# A helical minibinder at a mixed polar and aromatic site

A site that mixes aromatic rings with acidic and basic side chains poses a chemical problem: a binder must cover nonpolar surface without cutting polar groups off from water and leaving them unpaired. The site studied here belonged to 2-amino-4-hydroxy-6-hydroxymethyldihydropteridine diphosphokinase from Vibrio.

Target sequence: MTKVYIGVGSNIEPRKHIELAIGALHEIGQNIRLSTIYECPAVGFDGDAFYNLVVEMETSQSLEEFVHQLRDIELQWGRERDCEKLQSRTVDLDIILFGQQVSKQSPELPRSDIYKYGFVIEPLRELCAELRVPNDGRTIDQIWSELSYPEHLSEIKLWFNHPSN

Starting 75-residue minibinder: SHEEFLRRVFREGDADAADRVRAYVEERGIRLSPERRARFERLLENVREDYQRGGPSSRAIFFARSYLLQLLASQ

Predicted complex (target, then binder):
């Protein structure tokens, strides 16, 4: 079993699509834990706010197989609704970490967003603050404390039930 | 409008996006506090790096546009 961290987001009917995505993840893996869900408002743009979280789970699949599984989930709800409305997504699923695997491309692992965006590292830190990042050597907590991130995340109260482990 | 500019910049989505946003801010005389200037420049550098690595994620684009629009609208 490989421990995986996945960024999950939606800005088209986000309450519906986040819940559906979490349900789909339960069908392809085990021991699921959710971070706090965060909101980025759609100030000045038409549409829903962007909801964002990190999911920790375990899979027996290879990285390549898991990438295909996540893409299948996205295609179920996301790709047919793709629009020019500035990168709107019904469901986005991005692998942040796949065990200790390092990859330079497709997907890049560790995902470089760890070093760039609070909306990635803050929820990730909730789940695995002491995890050492492969090809870096620092823990998530050390990276968070050593770098500056644009801040201002709004927490959202969980609105649905999910199987807990 | 700021919204139309930001929509166009990120729709066209290339390595010049960060420079175009910076130029837009400067041409309009938009003043930023030292703290806001630092965050603005950090975000633009992140966007530039993302385009050099195959493009920003949908979440990064949405965050960047929302942040920039709020920043510009406060003028």
């Amino acid at each position: 079993m490989t421990k995986v961290y996945i960024g999950v987001g939606s800005n088209i009917e986000p309450r519906k699509h986040i819940e559906l995505a979490i349900g789909a993840l339960h069908e392809i893996g085990q021991n699921i834990r959710l971070s706090t869900i965060y909101e980025c408002p759609a100030v000045g743009f038409d549409g829903d706010a962007f909801y964002n979280l990190v999911v920790e789970m375990e899979t027996s699949q290879s990285l390549e197989e898991f990438v295909h599984q996540l893409r299948d989930i996205e295609l179920q709800w996301g790709r047919e609704r793709d629009c020019e409305k500035l990168q709107s997504r019904t469901v986005d699923l991005d692998i942040i970490l796949f065990g200790q695997q390092v990859s330079k491309q497709s997907p890049e692992l560790p995902r470089s967003d760890i070093y760039k965006y609070g909306f990635v590292i803050e929820p990730l830190r909730e789940l695995c603050a002491e995890l050492r990042v492969p090809n870096d050597g620092r823990t998530i907590d050390q990276i968070w404390s050593e770098l500056s991130y644009p801040e201002h995340l709004s927490e959202i109260k969980l609105w649905f039930n999910h199987p807990s482990n | 409008s700021h919204e139309e500019f930001l929509r166009r910049v990120f729709r066209e989505g290339d390595a010049d996006a960060a420079d175009r946003v910076r130029a837009y801010v400067e041409e309009r005389g938009i003043r930023l506090s030292p703290e806001r200037r630092a965050r603005f420049e950090r975000l633009l550098e992140n966007v530039r790096e993302d385009y050099q690595r195959g493009g920003p994620s949908s979440r990064a684009i949405f965050f960047a546009r929302s942040y920039l629009l709020q920043l510009l609208a406060s003028q």

All structures and effects of swaps were computed predictions, not measurements. Each design was compared with its parent, the best design up to that point.

## The helix 3 face and helix 1

The first design changed binder Asn46 to Glu in helix 3. The asparagine had rested against target Lys116 and Tyr117 and hydrogen-bonded to the Lys116 backbone. The result was a large predicted loss. The binder could not be placed reliably, so no new contacts were available to explain it.

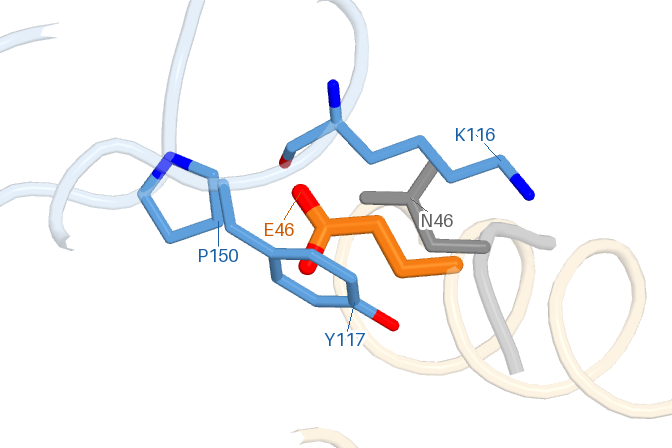
Asn46 to Glu, overlaid on the parent's pose, with the old side chain gray, the new one orange, and target Lys116, Tyr117 and Pro150 blue. The close-ups each come from a single predicted structure, whose polar contacts are dashed; the discussion ignores those that don't recur across predictions.

Asp50 to Met replaced a binder residue that lay near target Asp113, formed a salt bridge with Lys116, and both touched and hydrogen-bonded to Tyr117. A large predicted loss followed, and the binding mode became uncertain. The carboxylate's polar partnerships probably outweighed any repulsion from Asp113.

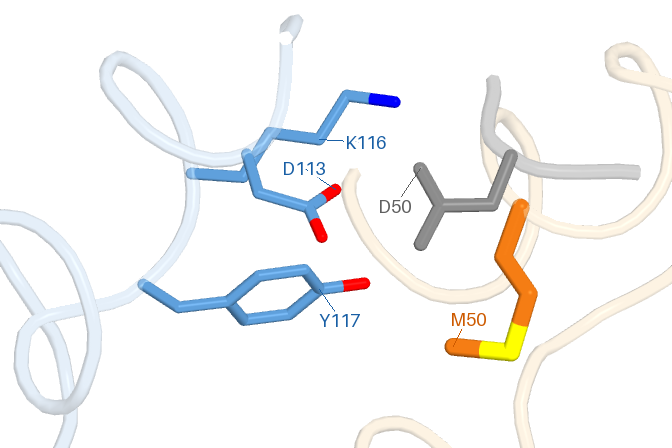
Asp50 to Met beside target Asp113, Lys116 and Tyr117.

In binder helix 1, Arg7 to Val altered a residue with no consistent target contact. The prediction was essentially unchanged. Valine only grazed target Val43, and the contacts gained and lost elsewhere apparently balanced.

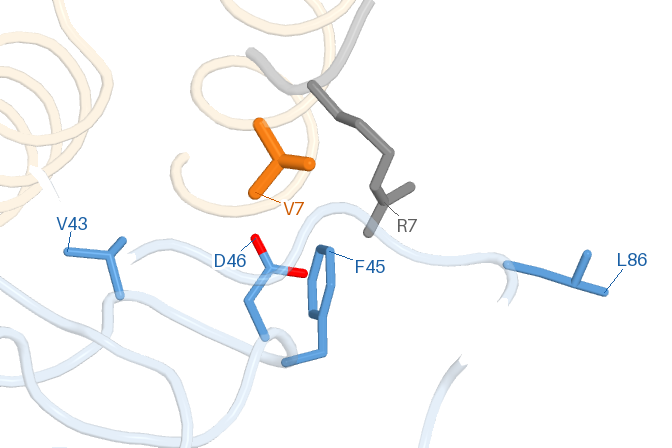
Arg7 to Val with target Val43, Phe45, Asp46 and Leu86.

Asn46 to Asp put an acid of similar size in place of the binder amide that met target Lys116 and Tyr117. The predicted loss was large. Aspartate still touched Lys116 but gave up Tyr117 and the backbone hydrogen bond. With binder Glu49 and Asp50 already paired to that lysine, another acid may have crowded in too much negative charge.

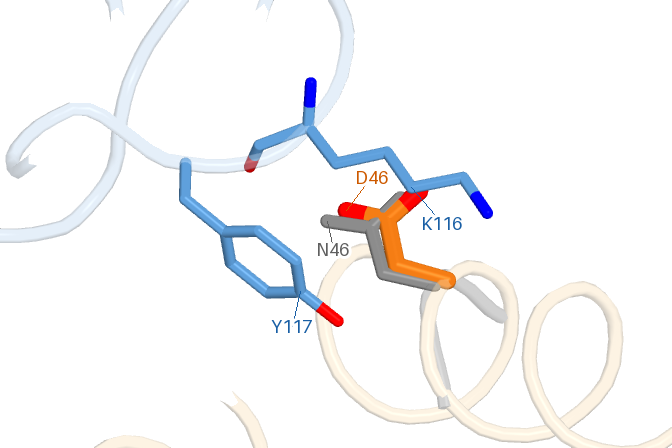
Asn46 to Asp beside target Lys116 and Tyr117.

## The aromatic pocket and its charged border

Still on the starting design, binder Arg59 was changed to Asn in helix 4. The arginine had contacted target Gly7, Phe50 and Phe119, hydrogen-bonded to Asn52 and formed a salt bridge with Asp94, while lying near Arg111. This swap produced a predicted gain and was carried forward. Asparagine stayed against target Phe50 and Phe119, and binder Arg53 gained a salt bridge to target Asp113. Withdrawing a bulky cation from the vicinity of target Arg111 may have been worth more than the lost ion pair.

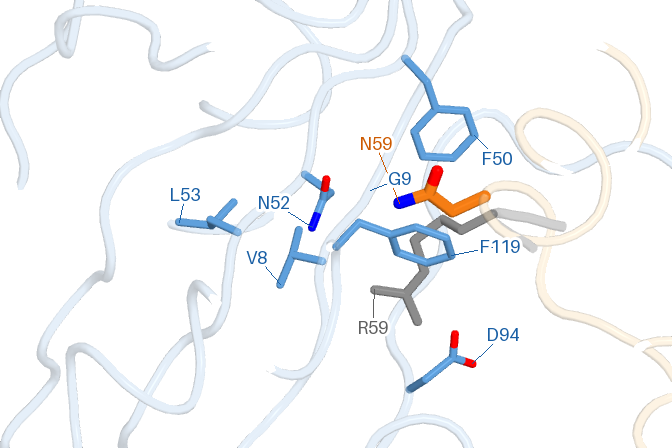
Arg59 to Asn among target Phe50, Asn52, Asp94 and Phe119.

On this parent, Phe63 to Met removed a binder ring seated against target Tyr117, Phe119 and Glu151. It led to a predicted loss. Methionine reached target Cys40 and kept Phe119 and Glu151 but left Tyr117, suggesting that a flexible chain covered this aromatic patch less well than a flat ring.

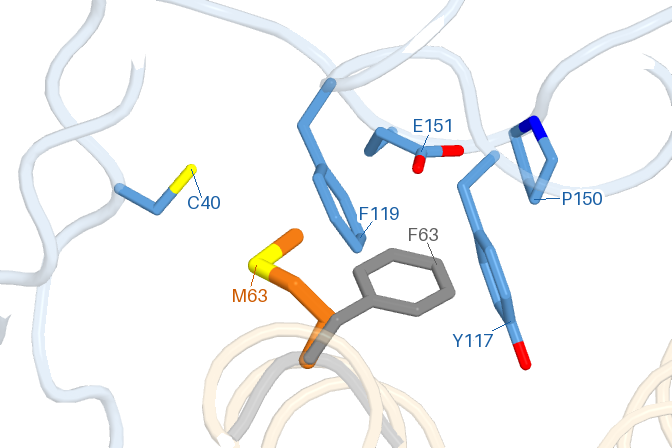
Phe63 to Met with target Cys40, Tyr117, Phe119 and Glu151.

Arg53 to Asn shortened a binder side chain that paired with target Glu108 and Asp113, hydrogen-bonded to Ser112, and lay near Arg111 and Lys116. The design came out level with the parent. Asparagine made no lasting contact, so the arginine's attractions and repulsions may have roughly cancelled.

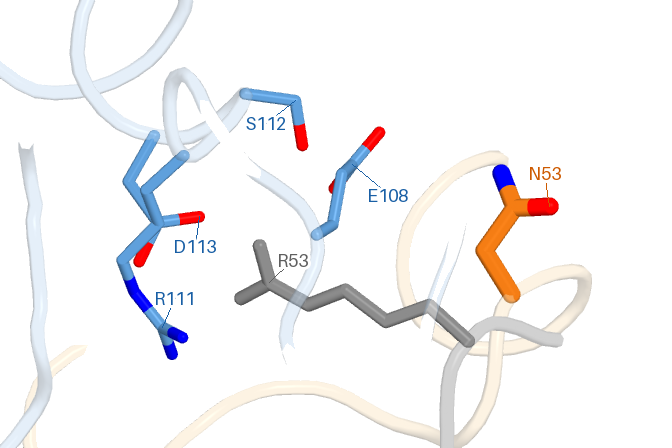
Arg53 to Asn with target Glu108, Arg111, Ser112 and Asp113.

Asn46 to Glu recurred on the Asn59 parent, where binder Asn46 touched target Lys116 without the backbone hydrogen bond. Again there was a large predicted loss, with no dependable placement. That bond alone therefore seemed unable to explain the position's sensitivity, leaving added negative charge the likelier cause.

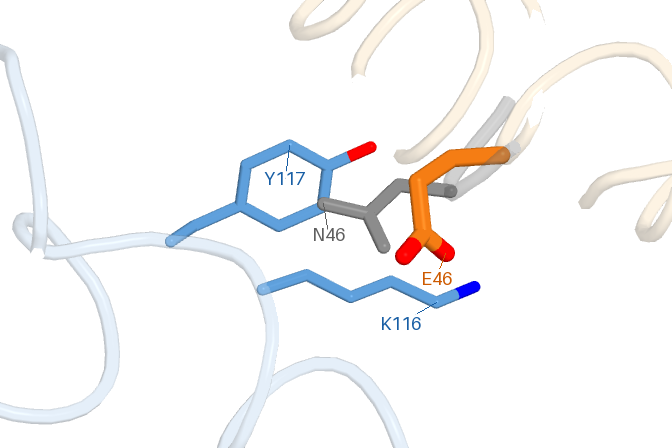
Asn46 to Glu near target Lys116 and Tyr117.

Asn59 to Gln lengthened the binder amide lying against target Phe50 and Phe119. It made no appreciable difference to the prediction. Glutamine kept both rings and hydrogen-bonded to target Asn52, implying room for a longer neutral side chain.

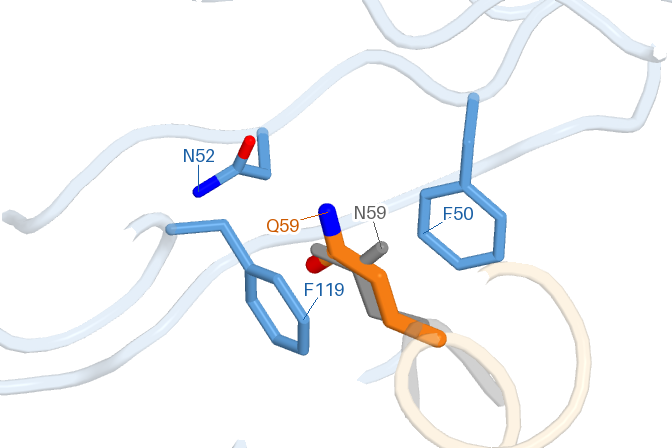
Asn59 to Gln among target Phe50, Asn52 and Phe119.

## Helix 4 against target Val43 and Tyr117

Gln70 to Arg changed a binder residue that leaned on target Val43. The prediction held steady. Arginine found no stable partner, which suggested that this contact was dispensable.

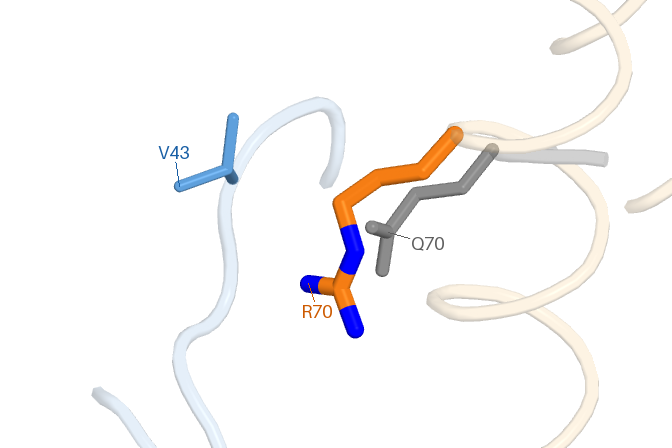
Gln70 to Arg near target Val43.

Ala60 to Gln enlarged a small binder residue tucked against target Tyr117. This brought a large predicted loss. Glutamine retained Tyr117 and hydrogen-bonded to target Asp113, but binder Arg53 lost its salt bridge to that aspartate and binder Ser58 left target Phe50. The new bond may not have repaid the cost of confining a polar amide.

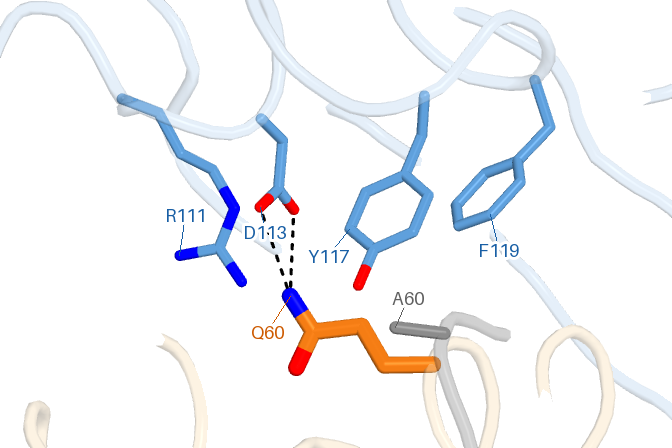
Ala60 to Gln with target Arg111, Asp113, Tyr117 and Phe119.

Gln70 to Met made the binder side chain on target Val43 nonpolar. A large predicted loss resulted. Methionine held no regular contact, the binder shifted, and its Asp50 and Arg53 lost interactions with target Tyr117 and Asp113, respectively. Arginine had also left Val43, without penalty, so the local contacts did not explain this result.

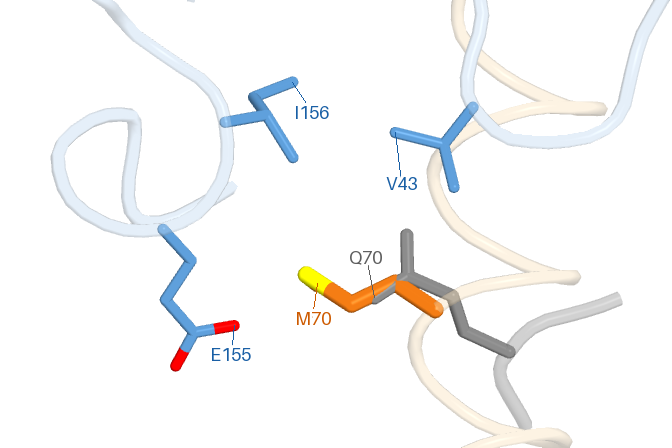
Gln70 to Met with target Val43, Glu155 and Ile156.

Gln70 to Tyr introduced a ring at the same binder position beside target Val43. The design showed a predicted loss. Tyrosine only brushed target Pro41 and Val43, and the binder again moved, separating its Arg53 from target Ser112 and Asp113. More hydrophobic residues here may have encouraged a poorer docking arrangement.

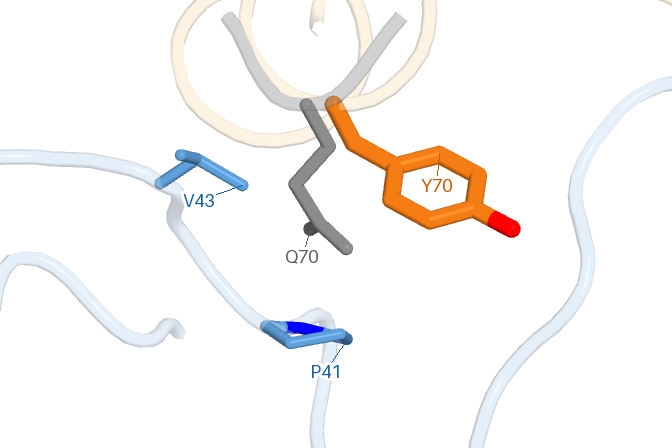
Gln70 to Tyr near target Pro41 and Val43, with the parent overlaid on the new pose.

Ala60 to Ile replaced the binder's methyl group on target Tyr117 with a branched hydrocarbon. Neither gain nor loss was predicted. Isoleucine touched target Tyr117 and Phe119 while neighbouring contacts rearranged. Its tolerance suggested that glutamine had suffered from polarity or reach more than from bulk.

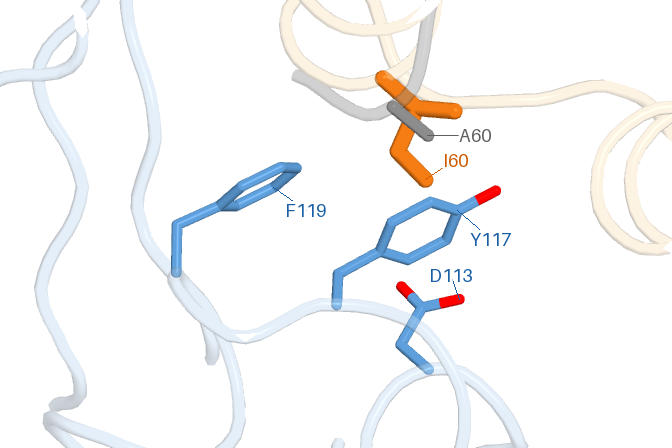
Ala60 to Ile with target Asp113, Tyr117 and Phe119.

## The target loops facing helices 4 and 1

The parent still carried only Arg59 to Asn when binder Phe62 was changed to Leu. The ring had spread across target Asn11, Cys40, Pro41, Ala42, Ala49 and Phe50. The outcome was a predicted gain, and this design became the parent. Leucine sat against target Asn11, Asp48 and Phe50. Binder Asn59 gained hydrogen bonds to target Asn11 and the Tyr51 backbone, and binder Phe63 reached target Phe50. The smaller side chain probably let its neighbours settle more closely into the pocket.

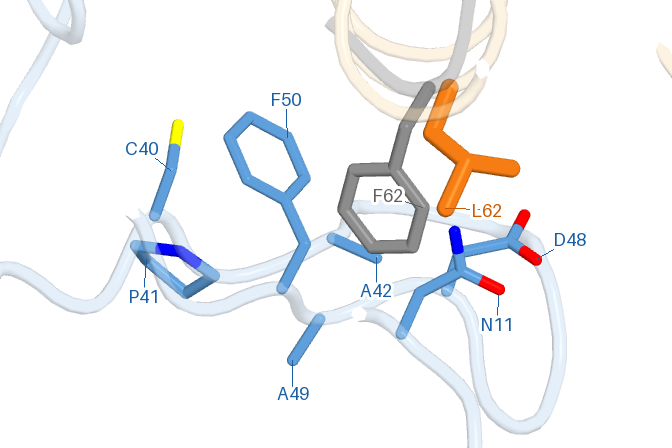
Phe62 to Leu among target Asn11, Cys40, Pro41, Asp48 and Phe50.

Arg11 to Glu reversed the charge of a binder residue that touched target Glu84 and shared a backbone-to-backbone hydrogen bond with Leu86. The predicted effect was neutral. Glutamate maintained neither contact, so both were probably minor contributors.

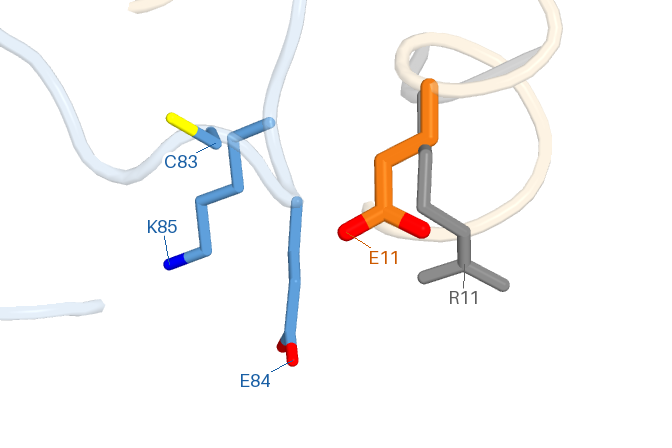
Arg11 to Glu with target Cys83, Glu84 and Lys85.

Asn59 to Met removed the binder amide that now hydrogen-bonded to target Asn11, Asn52 and the Tyr51 backbone while touching Phe50 and Phe119. The design roughly matched its parent. Methionine lay against target Gly9, Ser10 and both rings, so nonpolar packing apparently substituted for hydrogen bonding. Like asparagine and glutamine, it filled the pocket without bringing a charge.

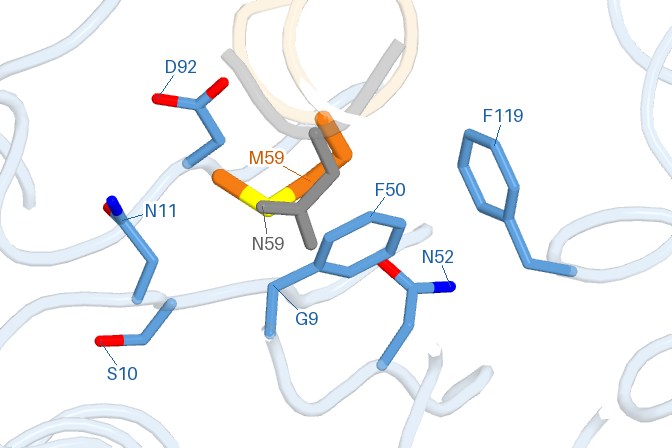
Asn59 to Met among target Gly9, Ser10, Asn11, Phe50, Asn52 and Phe119.

Glu12 to Asp shortened a binder acid in marginal contact with target Lys85. The prediction scarcely moved. Aspartate had no persistent partner, consistent with a peripheral position.

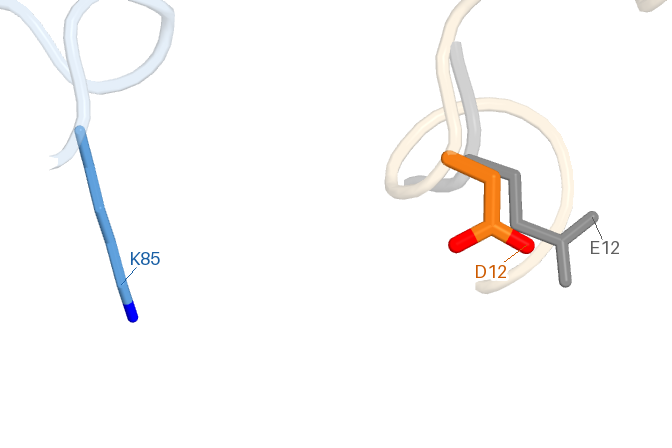
Glu12 to Asp near target Lys85.

Ser66 to Ile removed a binder hydroxyl that hydrogen-bonded to the backbone of target Val43. It gave a predicted loss. Isoleucine pressed against target Cys40 and Phe50, and the binder changed position. Its Glu3 and Arg7 left target Phe45 and its Arg42 lost a bond to the target Tyr115 backbone, although its Arg39 reached target Pro150 and His152. The missing hydroxyl, the added bulk or both may have caused the displacement.

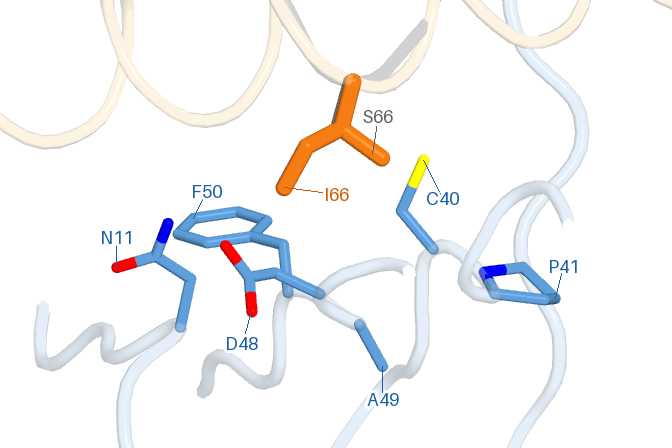
Ser66 to Ile near target Cys40, Pro41 and Phe50, with the parent overlaid on the new pose.

## The whole interface

The best design combined Arg59 to Asn with Phe62 to Leu. It showed a large predicted gain over the start, and its interface was modelled with confidence.

Final sequence: SHEEFLRRVFREGDADAADRVRAYVEERGIRLSPERRARFERLLENVREDYQRGGPSSNAILFARSYLLQLLASQ

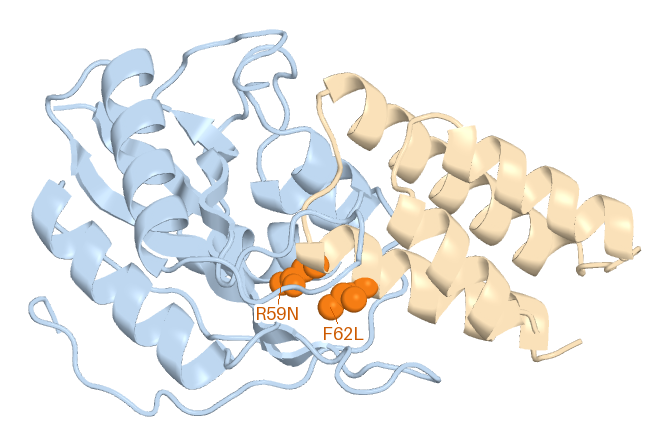
The final complex, with the target pale blue, the binder pale orange, and the side chains from Arg59 to Asn and Phe62 to Leu as orange spheres.

The predictions favored a binder that seated helix 4 against target Phe50, Tyr117 and Phe119. Binder position 59 was best uncharged, with asparagine preferred to arginine and glutamine or methionine comparable to asparagine. Leucine was favored over phenylalanine at 62, phenylalanine over methionine at 63, and a small, hydrogen-bonding serine over isoleucine at 66. Position 60 accepted nonpolar alanine or isoleucine. On helix 3, the predictions favored neutral Asn46 and acidic Asp50 facing target Lys116 and Tyr117.

Binder positions 7, 11, 12 and 53 tolerated the swaps tried, and position 70 accepted polar glutamine or arginine. The predictions argued most strongly against an acid at 46, glutamine at 60 and methionine at 50 or 70, and also disfavored tyrosine at 70.